# A nanobody against ribosome-binding factor A

The surface this nanobody covered on ribosome-binding factor A, from an unclassified actinomycete, ran from the exposed face of a helix, through a short loop, and along the edge of a β-strand. All binding outcomes described here were predicted from models of the target–binder complex, and none was measured.

Target sequence, possibly one domain of the protein: MAPDLAVRQEFLKTLEGKLEVAAINNPKAISSWKLSSSLDYVTIMCTEESLSEPLIEHIATSVTRLLGVGKRLNMVDRALRAVTVECLPEAGNSVLLRRVYAVD

Starting nanobody: QVQLQESGGGLVQAGGSLRLSCAASGSTLSGNSVGWYRQAPGKQRELVAHSSRDGYARYADSVKGRFTISRDNAKNTVYLQMNSLKPEDTAVYYCNAIILIREGVRKRYWGQGTQVTVSS

Co-folded model of the target and the binder:
Amino acid sequence: MAPDLAVRQEFLKTLEGKLEVAAINNPKAISSWKLSSSLDYVTIMCTEESLSEPLIEHIATSVTRLLGVGKRLNMVDRALRAVTVECLPEAGNSVLLRRVYAVD
Amino acid sequence: QVQLQESGGGLVQAGGSLRLSCAASGSTLSGNSVGWYRQAPGKQRELVAHSSRDGYARYADSVKGRFTISRDNAKNTVYLQMNSLKPEDTAVYYCNAIILIREGVRKRYWGQGTQVTVSS
């Protein structure tokens, strides 16, 4: 049985919540973020001084794990295979870090 | 354009109370996270209180039981009630919101800060 719209919306709020918690706990490192509508791309605006690879790995792992659950629950397109996580500086378009993560 | 304006700071004696206000314009606070951070001279900015998009409040251990965050969505305003103030609460207090500015995009905004000074 397919989940109703309200259940699907709560799943998406939970997914965005991973990014929100990270931003709340890292006020100097994260100034903004974008999650693509296809859920395969996460962009984080951050500073080189405050950028932490463990922080980015934590965010990515949290997001990809939840996306995998969403695929199994038919809340996320089952064709989704990977998500790209990239960090950009607040000014300019240089990529500070880009990693691709599998979504099982 | 989103702007956050703090008010309510000032000088108060230890044991006293203050209520900080943060009025938002250019976007709604409803459905977005909002909170208060503080920074004392020579120290890092630290989270004081946060109200999630779902309305759950979270507090730093040092202020639990003394500070309360609340919202008035009709006035597009968030408050920090600060009771039983101590000299170590002396800092600049900053309102902060993480606001959905377009589909899938959230951005952090800061107020200018309001000084709270607690004398012994």

Residues are numbered sequentially along each chain, without an antibody numbering scheme. At the start, the binder's CDR1 and CDR2 faced the target helix around E20 and I24, framework residues Y37 and W110 rested on target P27 in the loop, and CDR3 paired with the strand from target S31 onward. Each candidate carried mutations in the binder and was compared with the working design, the best one up to that point.

## 1. Positions 98, 105 and 106

Three CDR3 mutations, I to V at position 98, V to A at 105 and R to K at 106, were expected to reduce affinity sharply. The original side chains had lain against target A23, K34 and W33, respectively, with the arginine also forming a salt bridge to target E16. Each replacement was smaller, which may have loosened the fit, but the model found no reliable placement. The starting nanobody remained the working design.

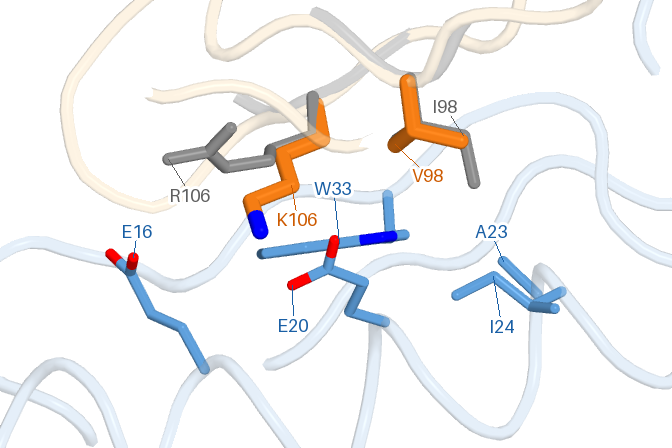
R106K and I98V overlaid on the earlier pose near target E16, A23 and W33, with old side chains gray, new ones orange and target residues blue. These views use one predicted model apiece and draw its polar contacts as dashes; the text goes by what most predictions agree on, which may be fewer bonds.

## 2. Positions 52 and 108

With S to L at position 52 and R to H at 108, affinity was expected to rise. The CDR2 serine had made no lasting contact, whereas leucine reached target I24, as binder I98 now did too. In CDR3, histidine preserved arginine's hydrogen bonds to the backbone of target A23, I30 and S31. Better burial of the greasy I24 plausibly outweighed a lost hydrogen bond from binder R58 to target N25. Both mutations were kept.

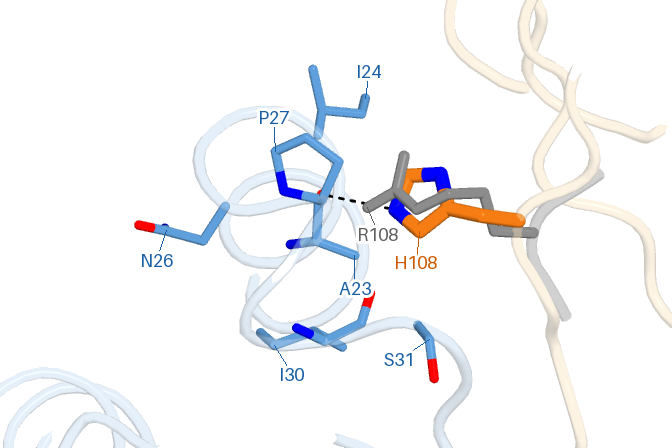
R108H beside target A23, P27, I30 and S31.

## 3. Positions 50 and 106

This candidate combined H to K at position 50 with R to F at 106, and a large drop in affinity was predicted. Lysine still lay against target I24, and phenylalanine kept the backbone pairing and packing with target W33. Binder L52, however, lost its hold on I24. A flexible, charged lysine may have suited that nonpolar patch poorly. Neither mutation was retained.

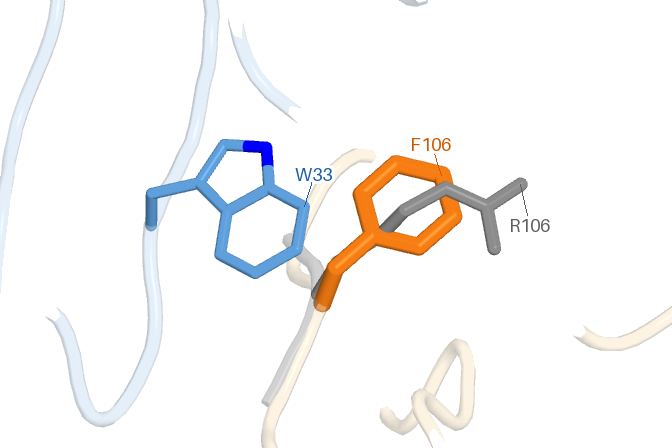
R106F next to target W33.

## 4. Positions 33, 53 and 106

S to G at position 33, R to S at 53 and R to H at 106 were together expected to enhance affinity. Glycine in CDR1 gave up a hydrogen bond to target E20, and position 53 lost its salt bridges to target E16 and E20. Yet the new serine bonded E20 through both backbone and hydroxyl, and binder L52 settled against it, suggesting a closer fit. Histidine maintained the contacts with target W33. This became the working design.

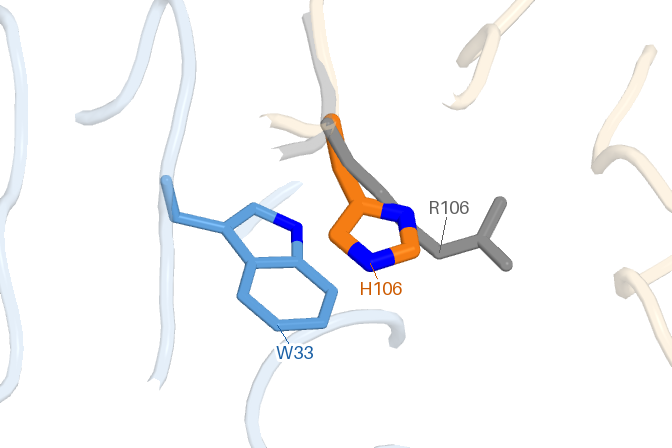
R106H alongside target W33.

## 5. Positions 33 and 108

Changing G to Y at position 33 and H to F at 108 was expected to reduce affinity greatly. Phenylalanine, lacking ring nitrogens, could not make histidine's hydrogen bonds to the backbone of target A23 and I30. Tyrosine reached target I24, but binder Y37, L47 and H50 all lost their contacts there, as though displaced. A new hydrogen bond from binder H106 to target E16 did not compensate, and the candidate was dropped.

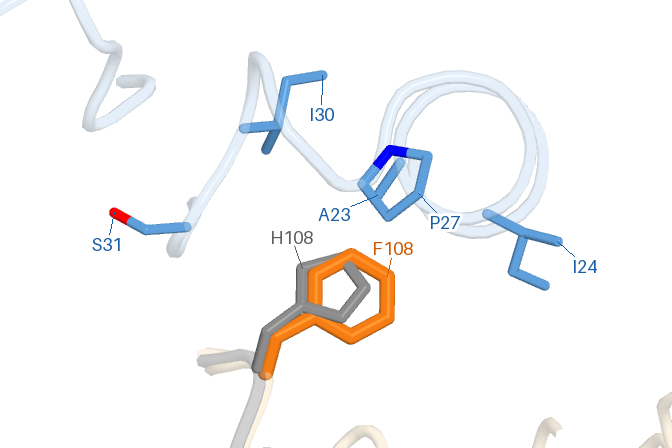
H108F among target A23, P27, I30 and S31.

## 6. Positions 52, 58, 104 and 106

The mutations were L to Y at position 52, R to F at 58, G to E at 104 and H to M at 106. Predicted affinity fell steeply. They replaced the leucine covering target E20 and I24, the histidine against target W33, and two peripheral residues. With no dependable model of the complex, the cause stayed unclear, and the working design stood.

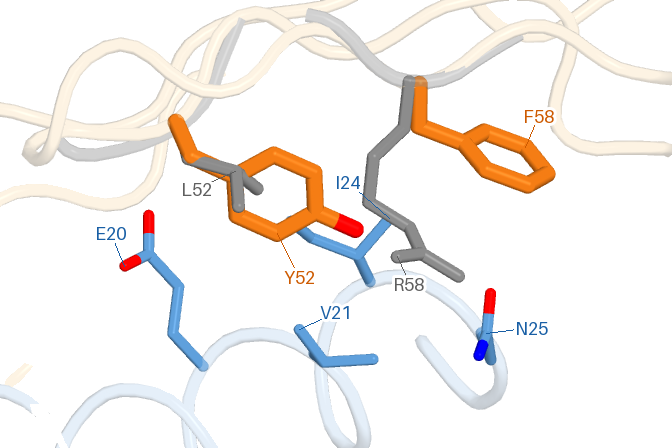
L52Y and R58F superimposed on the earlier pose near target E20, V21, I24 and N25.

## 7. Positions 52, 53 and 103

L to Y at position 52, S to N at 53 and E to Y at 103 were expected to weaken binding considerably. Binder L52 and S53 had fitted against target E20, while E103 had bonded target K34 through its backbone. Larger CDR2 side chains might have crowded the helix, though the binder's placement was too uncertain to tell. All three were discarded.

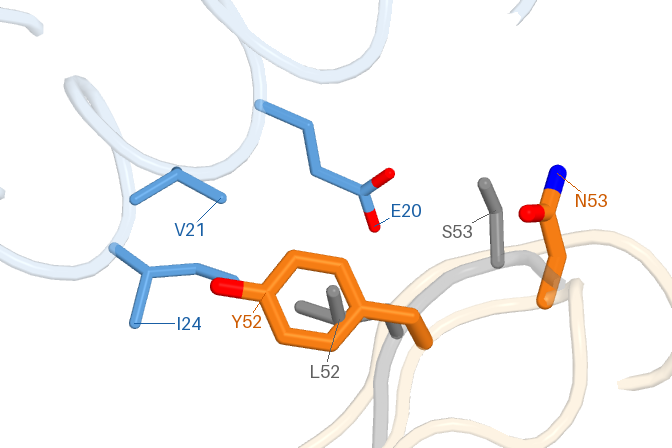
L52Y and S53N set onto the earlier pose beside target E20, V21 and I24.

## 8. Positions 56, 57, 103 and 107

For Y to R at position 56, A to L at 57, E to D at 103 and K to R at 107, the expectation was enhanced affinity. Arginine at 107 kept lysine's packing on target S32 and added a salt bridge to target E90, perhaps through its longer reach. This was the clearest new contact, although it was not tested alone. Binder R56 only grazed the helix, L57 made no steady contact, and D103 kept the backbone bond to target K34. All four were carried forward.

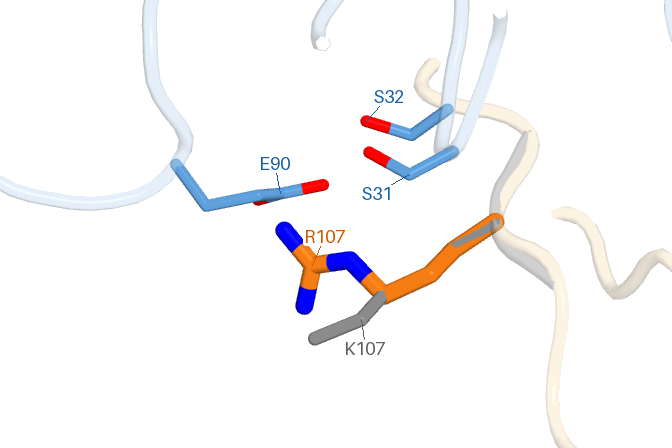
K107R with target S31, S32 and E90.

## 9. Positions 56, 103 and 104

R to K at position 56, D to E at 103 and G to I at 104 lowered the expected affinity. Isoleucine packed against target K34, but position 103 lost its backbone bond to that lysine, and position 56 its faint helix contact. Glycine allows backbone angles that isoleucine resists, so the CDR3 turn may have changed shape. The candidate was set aside.

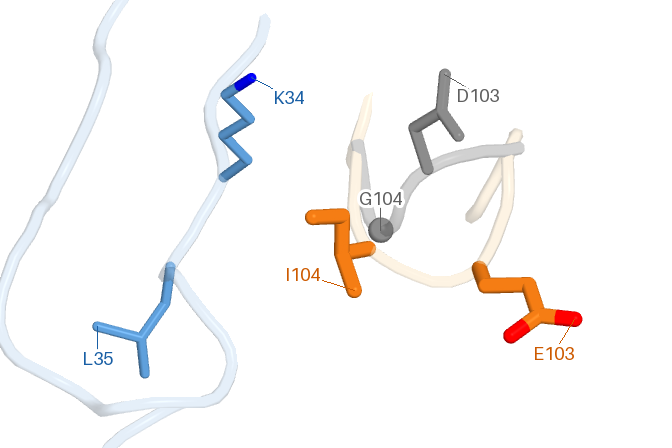
G104I and D103E near target K34 and L35.

## 10. Positions 50, 56 and 108

Next came H to D at position 50, R to L at 56 and H to G at 108, which were expected to reduce affinity severely. No trustworthy pose emerged. Glycine removed the side chain that had bonded the backbone of target A23 and I30, and aspartate put a charge where histidine had covered target I24. Either could have been costly, and nothing was kept.

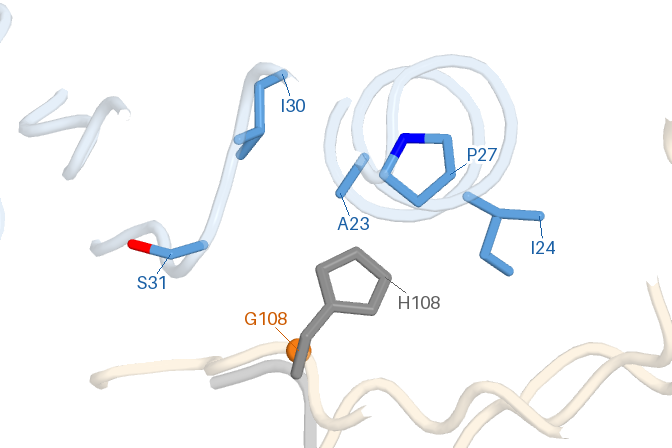
H108G at the site lined by target A23, P27, I30 and S31.

## 11. Positions 52, 58 and 98

This candidate carried L to R at position 52, R to Y at 58 and I to P at 98, and much weaker binding was predicted. Binder L52 and I98 had both covered target I24, while R58 merely brushed target V21. The complex could not be modeled with confidence, but a charge beside I24 or a backbone-constraining proline could have disrupted it. The working design was unchanged.

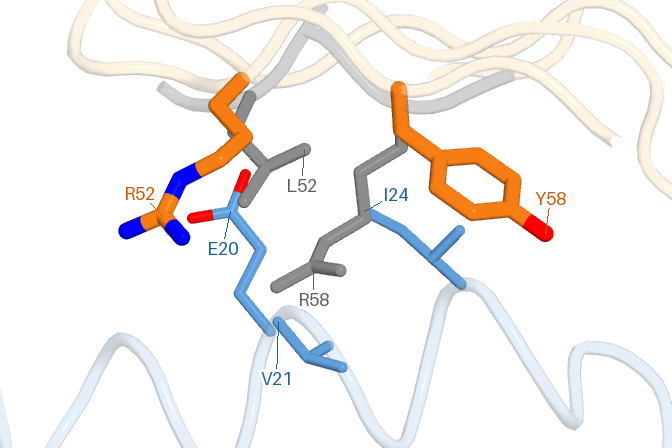
L52R and R58Y overlaid on the earlier pose near target E20, V21 and I24.

## 12. Positions 52, 103 and 106

Three reversions, L to S at position 52, D to E at 103 and H to R at 106, were expected to reduce affinity. Serine scarcely reached target E20 and I24, and position 103 lost its bond to target K34. Those losses apparently outweighed arginine's salt bridge to target E16 and new contacts from binder I98 and G104 to target W33 and L35. The reversions were not adopted.

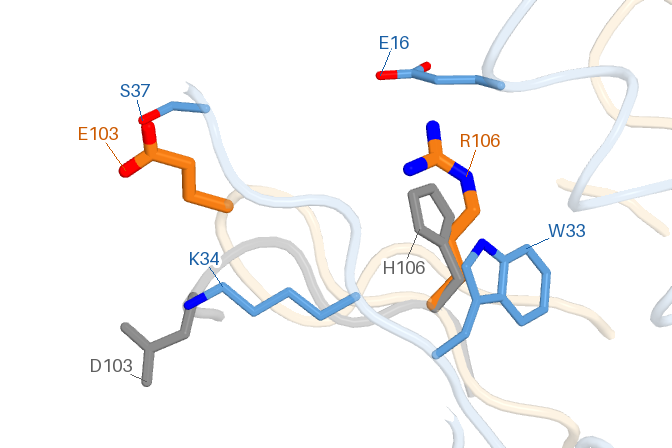
H106R and D103E around target E16, W33 and K34.

## 13. Positions 52, 98 and 107

With L to Y at position 52, I to L at 98 and R to Y at 107, expected affinity declined. Position 52 shifted from target I24 toward V21, and position 98 left I24 for target E20. Tyrosine at 107 still packed on target S32 but had no charge to pair with target E90. A restored bond from binder R58 to target N25 seemed insufficient, and the candidate was dropped.

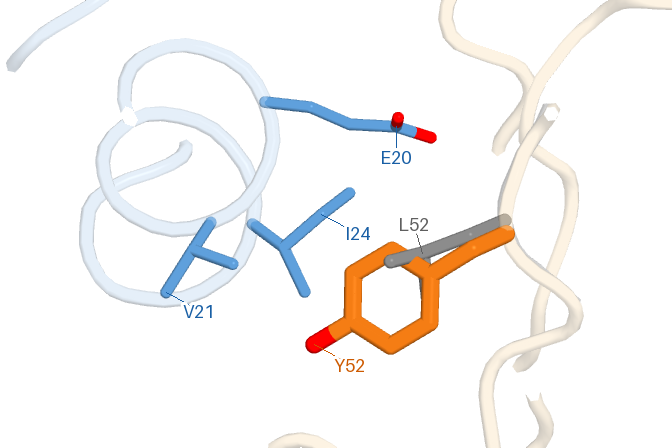
L52Y beside target E20, V21 and I24.

## 14. Positions 56 and 105

R to L at position 56 and V to I at 105 were expected to leave affinity about the same. Position 56 lost only glancing contacts with target G17 and V21. Isoleucine, β-branched like valine and similarly suited to a strand, kept the packing on target K34. The working design stayed in place.

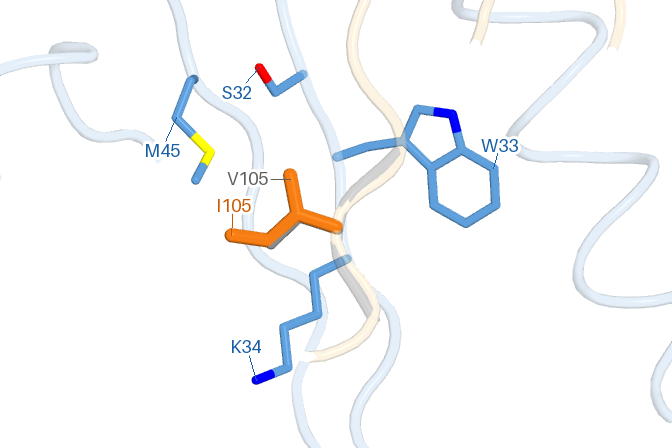
V105I near target S32, W33 and K34.

## 15. Positions 33 and 52

Substituting G to I at position 33 and L to Q at 52 was expected to reduce affinity. Isoleucine took up packing on target E20 and I24, while the polar glutamine hardly touched them. Binder R58 gained contacts with target I24 and N25, and I98 with target A23, so the contacts alone did not explain the decline. Neither mutation was kept.

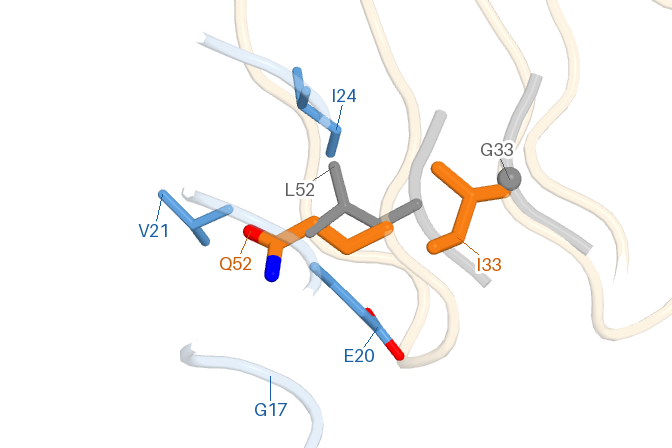
L52Q and G33I facing target E20, V21 and I24.

## 16. Positions 56, 58, 105 and 107

The mutations R to K at position 56, R to P at 58, V to L at 105 and R to K at 107 brought a predicted loss of affinity. Lysine at 107 lacked the salt bridge to target E90, and leucine only skimmed target K34. Positions 56 and 58 remained marginal, but framework L47 came off target I24. Both helix and strand therefore seemed less well held, and the candidate was set aside.

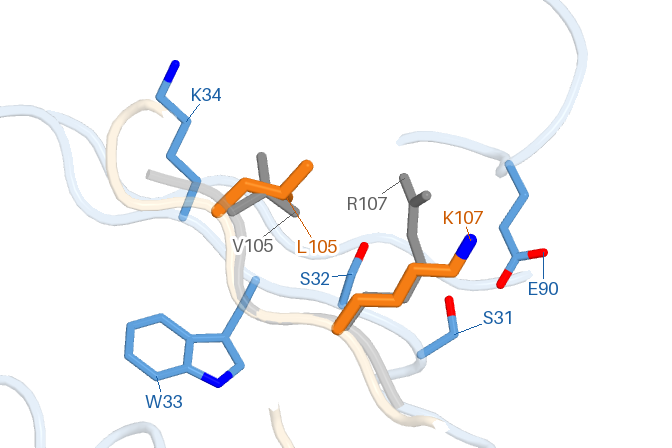
R107K and V105L along target S32, W33, K34 and E90.

## 17. Positions 33, 52, 53 and 108

G to R at position 33, L to G at 52, S to L at 53 and H to R at 108 were expected to reduce affinity drastically. Arginine at 108 reproduced histidine's contacts, so the trouble probably lay at the helix. Despite a salt bridge from binder R33 to target E20, position 53 lost its hydrogen bonds to E20, and glycine at 52 no longer covered target I24. None was retained.

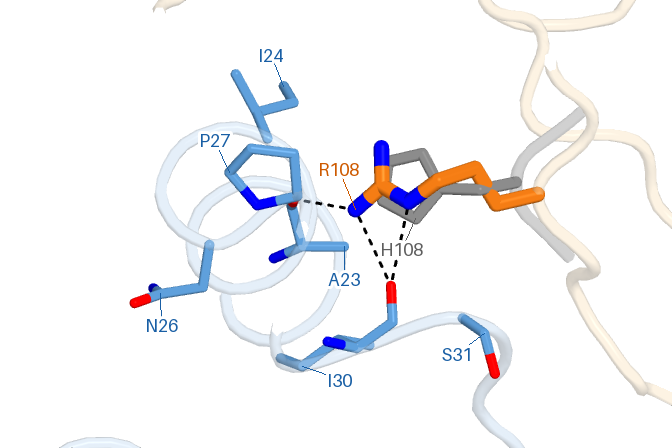
H108R beside target A23, P27, I30 and S31.

## 18. Positions 53 and 98

For S to A at position 53 with I to F at 98, a large reduction in affinity was expected. Alanine kept the backbone bond to target E20 but lost the one made by the hydroxyl. Phenylalanine touched target E20, A23 and W33 as well as I24, yet its bulk may have wedged the surfaces apart. The two effects could not be separated, and the working design stood.

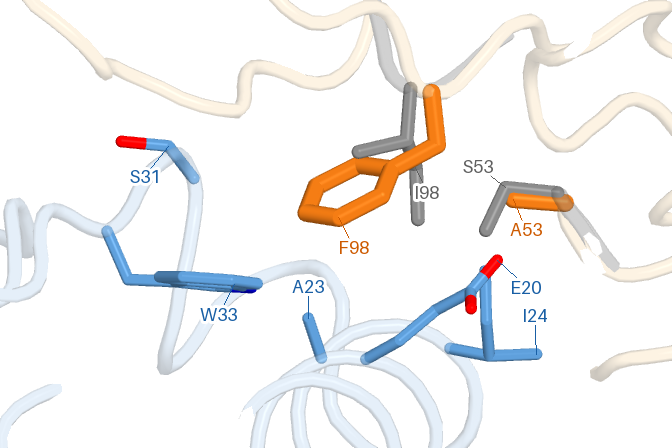
I98F and S53A among target E20, A23, I24 and W33.

## The resulting design

Candidate 8 was the best overall, with a confidently modeled interface and a predicted affinity far above that of the start. It carried G33, L52, S53, R56, L57, D103, H106, R107 and H108 as its mutated residues.

Final nanobody: QVQLQESGGGLVQAGGSLRLSCAASGSTLSGNGVGWYRQAPGKQRELVAHSLSDGRLRYADSVKGRFTISRDNAKNTVYLQMNSLKPEDTAVYYCNAIILIRDGVHRHYWGQGTQVTVSS

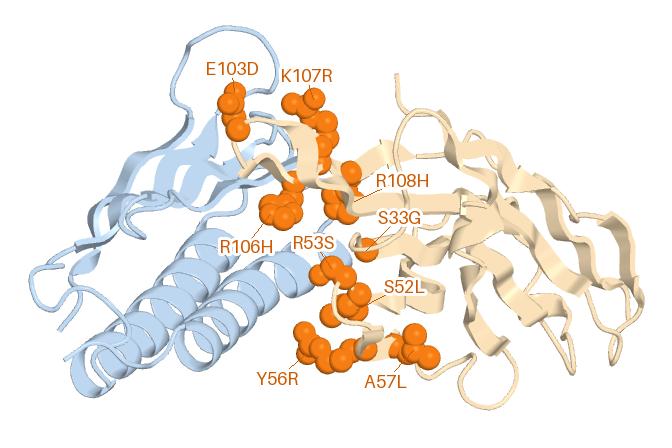
The whole final complex, with the target pale blue, the binder pale orange and the side chains that differ from the start as orange spheres.

## What the target wanted

Because mutations always came in groups, these preferences were inferred. On the helix, the predictions favored snug coverage of target I24 by binder L47, H50, L52 and I98, with Y37 bonding its backbone. Target E20 was best served by a small hydrogen-bond donor, serine at 53, with glycine nearby at 33.

At the loop, the models favored binder Y37 and W110 against target P27, and a side chain at 108 able to donate hydrogen bonds to backbone, either histidine or arginine. Along the strand, they favored CDR3 backbone pairing with target S31 and W33, histidine at 106, a β-branched residue at 105, a D103–G104 turn beside target K34, and arginine at 107 reaching target E90.

The predictions argued against bulk at 33, a charge at 50, replacing L52, S53 or I98, and a nonpolar or absent side chain at 108. Salt bridges to target E16 or E20 did not rescue the expected affinity when coverage of I24 was lost.